# Side-chain changes in a minibinder against GreA

Target, the bacterial transcription elongation factor GreA: MTEDNILTPEGKNKLEEELNYLKNTKRKDITERIETAKEHGDLSENAEYHEAREDQSFTEGRIKEIEHILKNATVVMADKSGHVQVGSKVSVEMEGNQFEFSIVGSHEGDPSQGMLSCDSPIGEALLGKKAGDQVEIKTPKGLVSYTIKKVQ

Starting binder, 94 residues: PSEEVRRLIREGKEQLRKFLVAYPFTMREIEETADLFVKWMRSGSEEDLRRFLELAVEFYGEDVSEKDAARFMREVERLLRRAKRKLKEARARE

Structure prediction before any mutation:
Amino acid sequence: MTEDNILTPEGKNKLEEELNYLKNTKRKDITERIETAKEHGDLSENAEYHEAREDQSFTEGRIKEIEHILKNATVVMADKSGHVQVGSKVSVEMEGNQFEFSIVGSHEGDPSQGMLSCDSPIGEALLGKKAGDQVEIKTPKGLVSYTIKKVQ
Amino acid sequence: PSEEVRRLIREGKEQLRKFLVAYPFTMREIEETADLFVKWMRSGSEEDLRRFLELAVEFYGEDVSEKDAARFMREVERLLRRAKRKLKEARARE
């Protein structure tokens, strides 16, 4: 159980571009280099053949690695959802004043440094919300309201 | 006071405001509490510190659980220690 395949949208796009190049261009080029080298005979002394076989091995390994990452990746897509989650930066407005927080794990809160624990009263209320949403917290003295202005 | 001390006081005020907004304070309560915090940062007196703590506890509320109150006080103490250390260091260089 690991979290080692968390990607940004940009990171995912770059891996998909590399995968496409490897599968649709590089693999084909390598196959042609191997076939060309075989046509010249004497493979044991053929540096072109050995270089192409090494490139093939690296290419196939990299393809499998990228496919594994993409299959198991969790993508943080502020654009797609725009919803507050652990790792989000959230701008809020309260009574005309703006504040910015980073939402962090349960034991990592430091509100004075802008780090809101996801299990704190405010952090929990913000989870799952999006820009434009209004969040109210009930207190013994009444209601305190926050408006979400931006989620990154 | 030096430019560094003035900067630290401004930063400390903003850090306190951000801290208090993570708890259910109104903006009026935040600004009143921040004014006392700034006064304490300028004076360094135990009286100003005591008045700041009394006001913060009053505004946070008497009806919160002992667990929530303890968490709030631990975090206030952390913020106070950080501000104290930075101001002490800056004033020693004046």

The site combines hydrophobic strand residues of GreA (M94, F99, F101, I137, Y146) with loops carrying D110, P111, S112 and K141. The binder lays helix 1 and the following loop across this surface, helices 2 and 3 reach K141, and helix 4 faces the D110 loop. All structures and binding outcomes here are computed estimates, and none has been measured.

## 1. V21I

What happens when V21I adds a carbon in binder helix 1?

Result: The design scores about level with the start, which remains the working design. Isoleucine keeps valine's contacts with target M94, F99 and F101 and adds packing against Y146, but binder Y23 loses its backbone hydrogen bond to Y146. The patch seems to accept extra bulk without rewarding it.

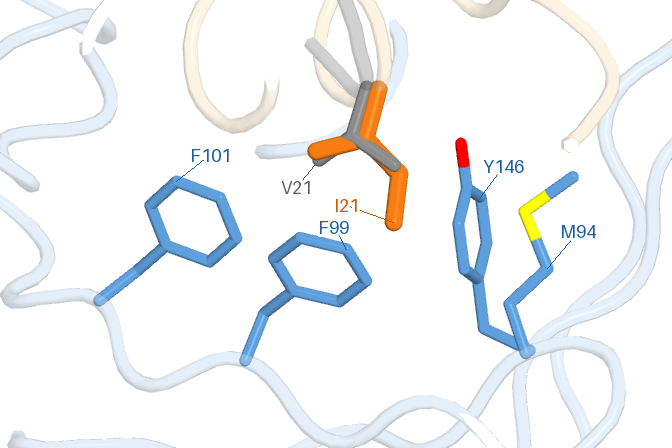
V21I beside target M94, F99, F101 and Y146, with the old side chain gray, the new one orange and target residues blue. Here and below, any dashes link polar atoms that lie close in one sampled model; some don't hold up in repeat predictions, and the text doesn't count them.

## 2. K18A

How does K18A, trimming a helix 1 lysine, fare?

Result: It makes little difference and is not kept. Alanine still touches target F101 but no longer reaches G114, suggesting that lysine's charged end contributes little.

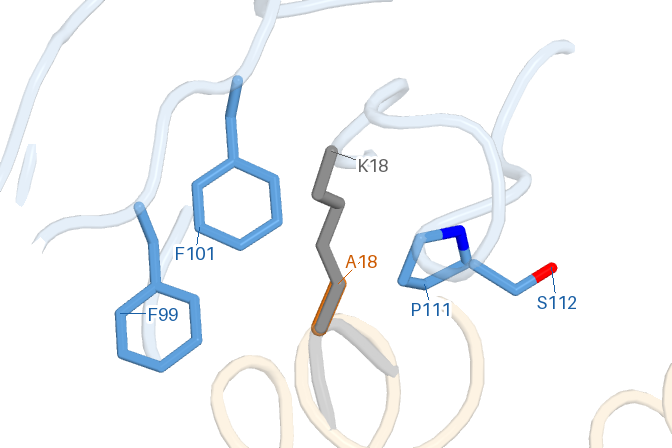
K18A with target F99, F101, P111 and S112.

## 3. V21K and M27N

What if V21K and M27N make two hydrophobic binder positions polar?

Result: The pair scores below the working design. Lysine retains only target F99 among valine's partners. Asparagine, in helix 2, hydrogen-bonds to target E95 but gives up methionine's contacts with N97 and F99. Poorer coverage of the hydrophobic strands is a plausible cause, though either change could be responsible.

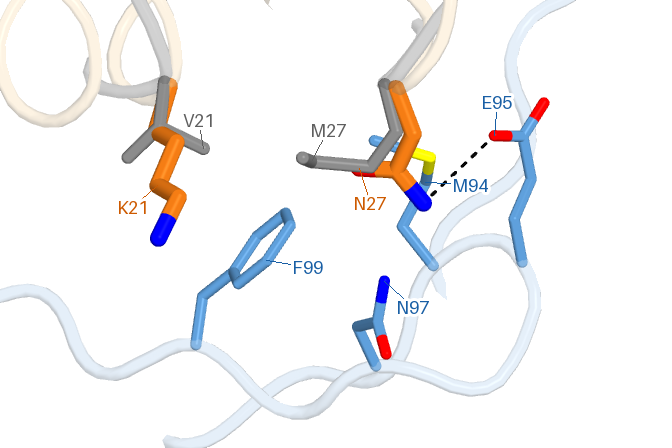
V21K and M27N with target M94, E95, N97 and F99.

## 4. Y23H

What does Y23H, a smaller ring at the end of helix 1, do?

Result: This design scores far above the start and becomes the working design. Tyrosine had a backbone hydrogen bond to target Y146, whereas histidine only grazes P111. A few other contacts also disappear, including binder V21 against target M94, so the contacts do not explain the gain.

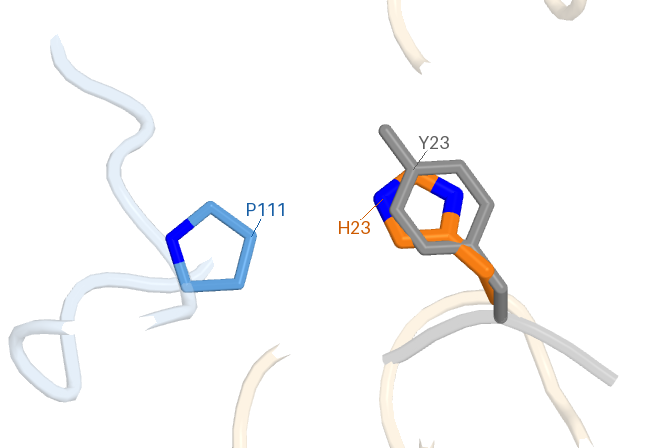
Y23H beside target P111.

## 5. F59Y and D63Q

How do F59Y in helix 3 and D63Q in the next loop compare?

Result: Together they score far below the working design. Binder F59 and D63 only brushed target K141 and P140, respectively. With a hydroxyl added and a charge removed, the binder cannot be placed reliably, and neither change can be singled out.

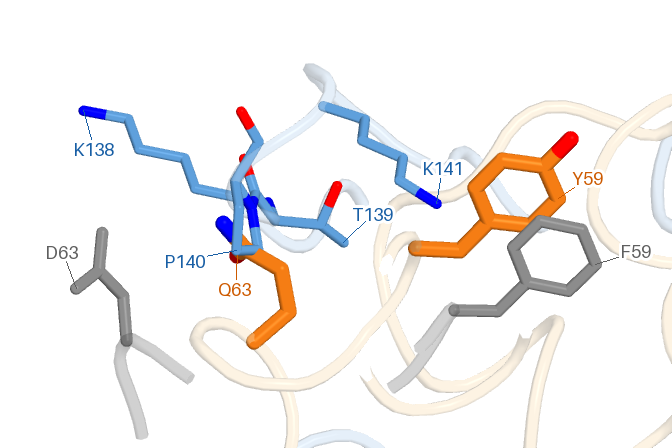
F59Y and D63Q overlaid on the earlier pose, near target K138, T139, P140 and K141.

## 6. R85K

Does R85K, exchanging positive side chains in helix 4, matter?

Result: The two designs score about alike, and arginine stays. Neither side chain makes lasting contact with GreA.

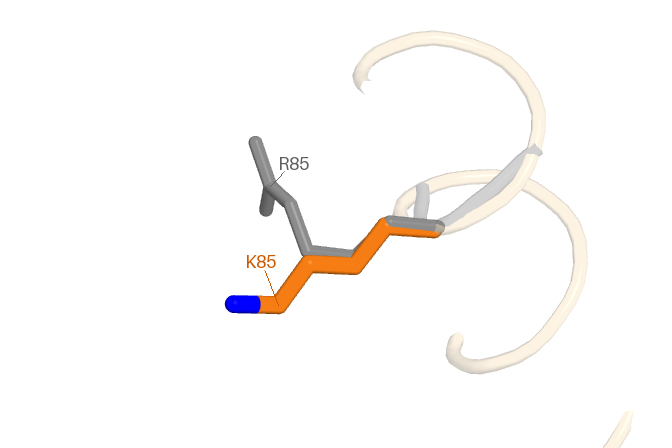
R85K, with no target residue near enough to draw.

## 7. F59I

What comes of F59I, replacing a ring with a branched side chain?

Result: It scores far below the working design. Phenylalanine's light touch on target K141 gives way to an uncertain binding position. So small a contact hardly explains the loss; an effect on the binder's own packing is possible.

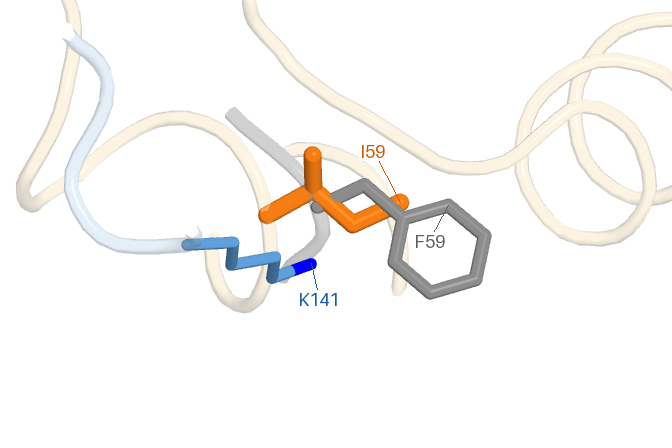
F59I overlaid on the earlier pose, beside target K141.

## 8. F19L and F59K

What if F19L and F59K replace two binder phenylalanines at once?

Result: The design scores far below the working one. Binder F19 had rested against target P111 and S112, with F59 at the edge of K141. No dependable arrangement is predicted for the new complex, so contacts cannot divide the blame.

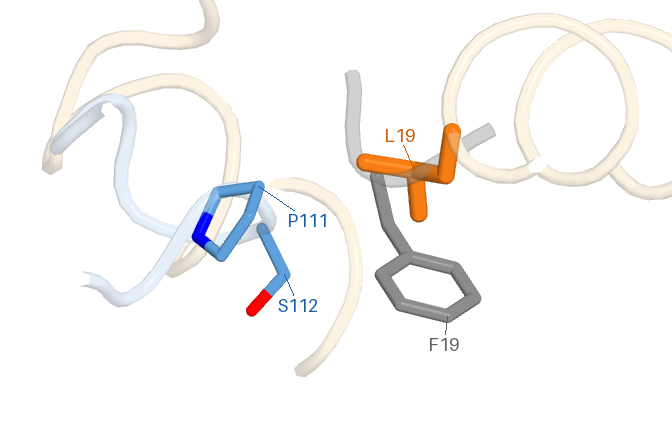
F19L overlaid on the earlier pose, near target P111 and S112.

## 9. F19L and P24L

How does F19L fare alongside P24L, in the loop after helix 1?

Result: This pair scores above the working design, and both changes are carried forward. L19 keeps target S112 but loses P111. L24 retains proline's contacts with target I137, T139 and Y146, trading V144 for P121 and I122. Binder F59 also gains a backbone hydrogen bond to target K141, and binder D63 settles against P140. Leucine's longer hydrophobic reach at position 24 may help, though neither change is tested alone.

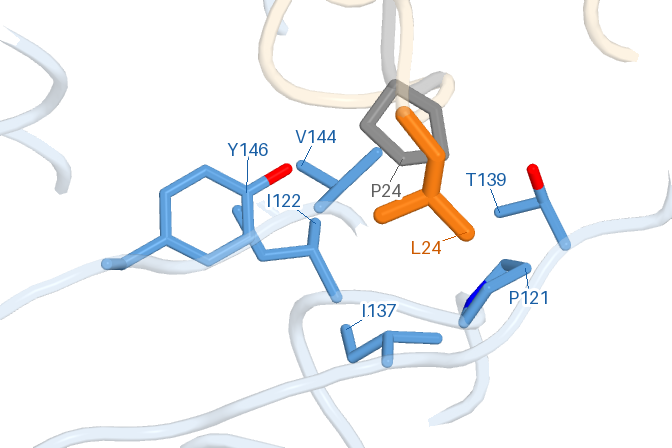
P24L among target P121, I122, I137, T139, V144 and Y146.

## 10. F59R

What does F59R, a long charged side chain, do here?

Result: It scores about even with the working design, which keeps phenylalanine. Both residues make the backbone hydrogen bond to target K141. An aromatic ring is apparently unnecessary in this setting, although the earlier losses involving position 59 came in a binder without L19 and L24.

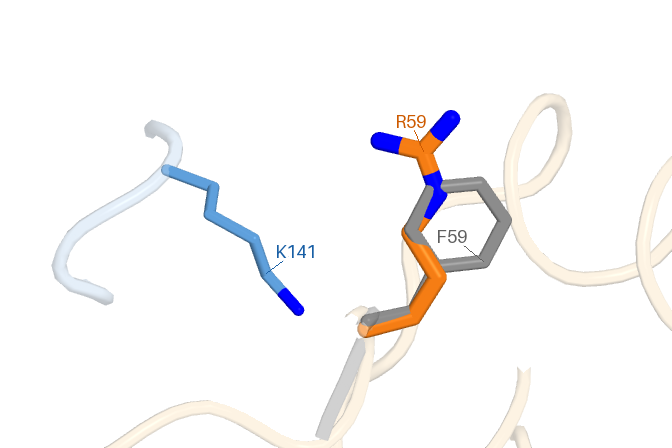
F59R beside target K141.

## 11. Q15T and A22K

How does the binder respond to Q15T and A22K in helix 1?

Result: It scores far below the working design. Binder Q15 lay against target S112 and A22 against P111, but the variant has no trustworthy placement. Lysine may be too large for alanine's space, though threonine could also contribute.

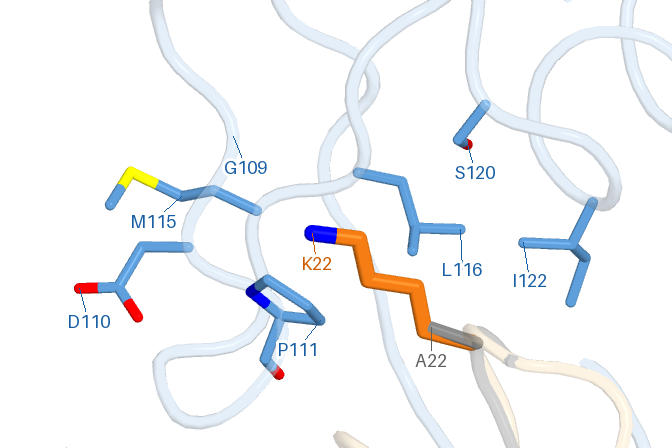
A22K overlaid on the earlier pose, with target residues including P111, M115, L116 and I122.

## 12. K18A and W40F

What happens when K18A is combined with W40F in helix 2?

Result: The combination scores below the working design. Position 18 still touches target F101, neither residue at 40 steadily contacts GreA, and binder K88 gains a salt bridge to target E48. These contacts leave the drop unexplained. Since K18A alone was neutral in the starting binder, W40 may support the binder's fold.

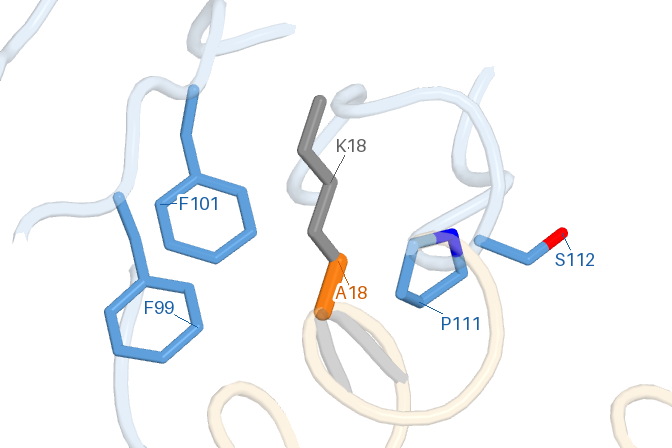
K18A near target F99, F101, P111 and S112.

## 13. R71H

What is the effect of R71H in helix 4?

Result: The design scores roughly level and is set aside. Arginine forms a salt bridge with target D119, while the shorter histidine has no steady partner. That bridge appears dispensable.

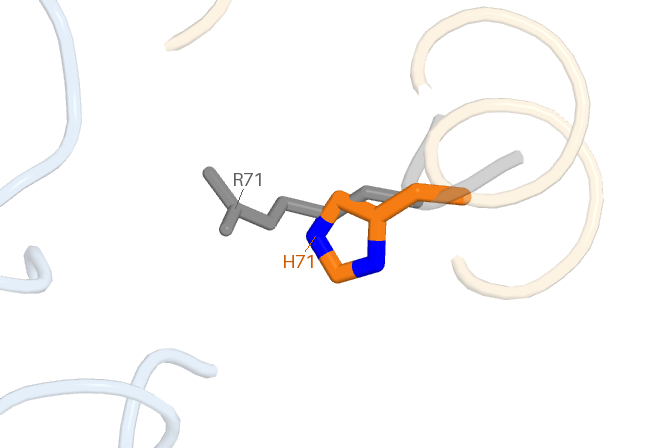
R71H, with no target residue within drawing range.

## 14. E75D

What if E75D shortens an acidic side chain in helix 4?

Result: It scores above the working design and is kept. Both acids lie against target P111, while binder R78 gains packing against D110. The shorter side chain may let the helix fit this loop more closely.

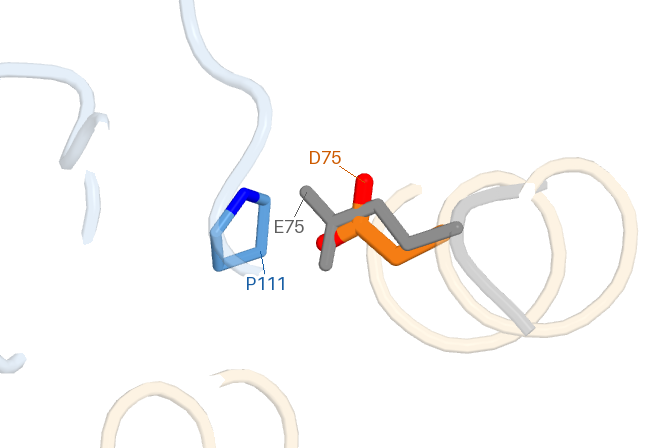
E75D beside target P111.

## 15. K67E

How does K67E, reversing a charge in helix 4, fare?

Result: It scores on a par with the working design, so lysine stays. The salt bridge to target D119 disappears, as does the contact of binder D68 with target P121. Neither seems essential.

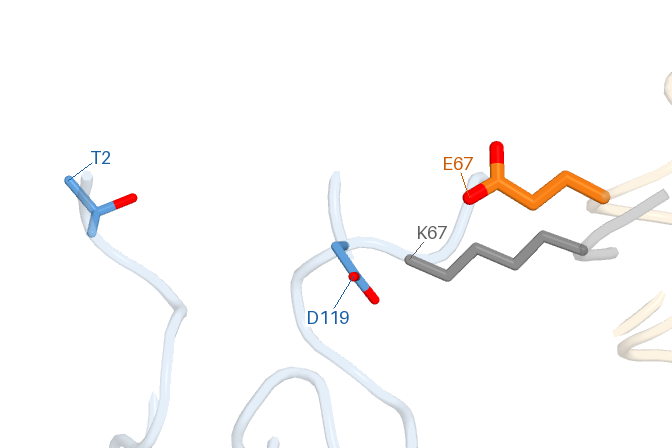
K67E with target T2 and D119.

## What does GreA want from a binder?

The best design overall is design 14, which carries F19L, Y23H, P24L and E75D and scores far above the start.

Final sequence: PSEEVRRLIREGKEQLRKLLVAHLFTMREIEETADLFVKWMRSGSEEDLRRFLELAVEFYGEDVSEKDAARFMRDVERLLRRAKRKLKEARARE

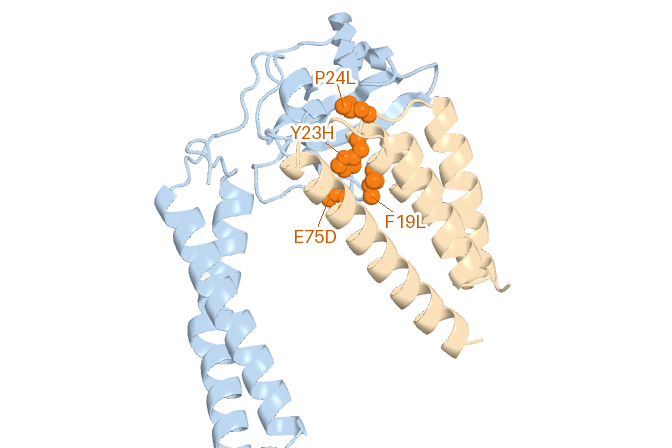
The final complex, with GreA pale blue, the binder pale orange and side chains that differ from the start as orange spheres.

The predictions favor hydrophobic side chains over the target's strands: binder V21 against F99, F101 and Y146, M27 against M94 and F99, and L24 against I137, T139 and Y146. At the target's D110 loop, they favor a small A22 and a short acidic D75 beside P111, in a design where binder R78 and R82 pair with D110. Histidine is strongly preferred to tyrosine at binder position 23, for reasons the contacts leave open, while L19 is supported only together with L24.

Predicted binding falls with polar residues at both 21 and 27, with T15 plus K22, and with A18 plus F40. Position 59 is safest as phenylalanine, though arginine is tolerated alongside L19 and L24. Either salt bridge to target D119 can be given up singly at little predicted cost.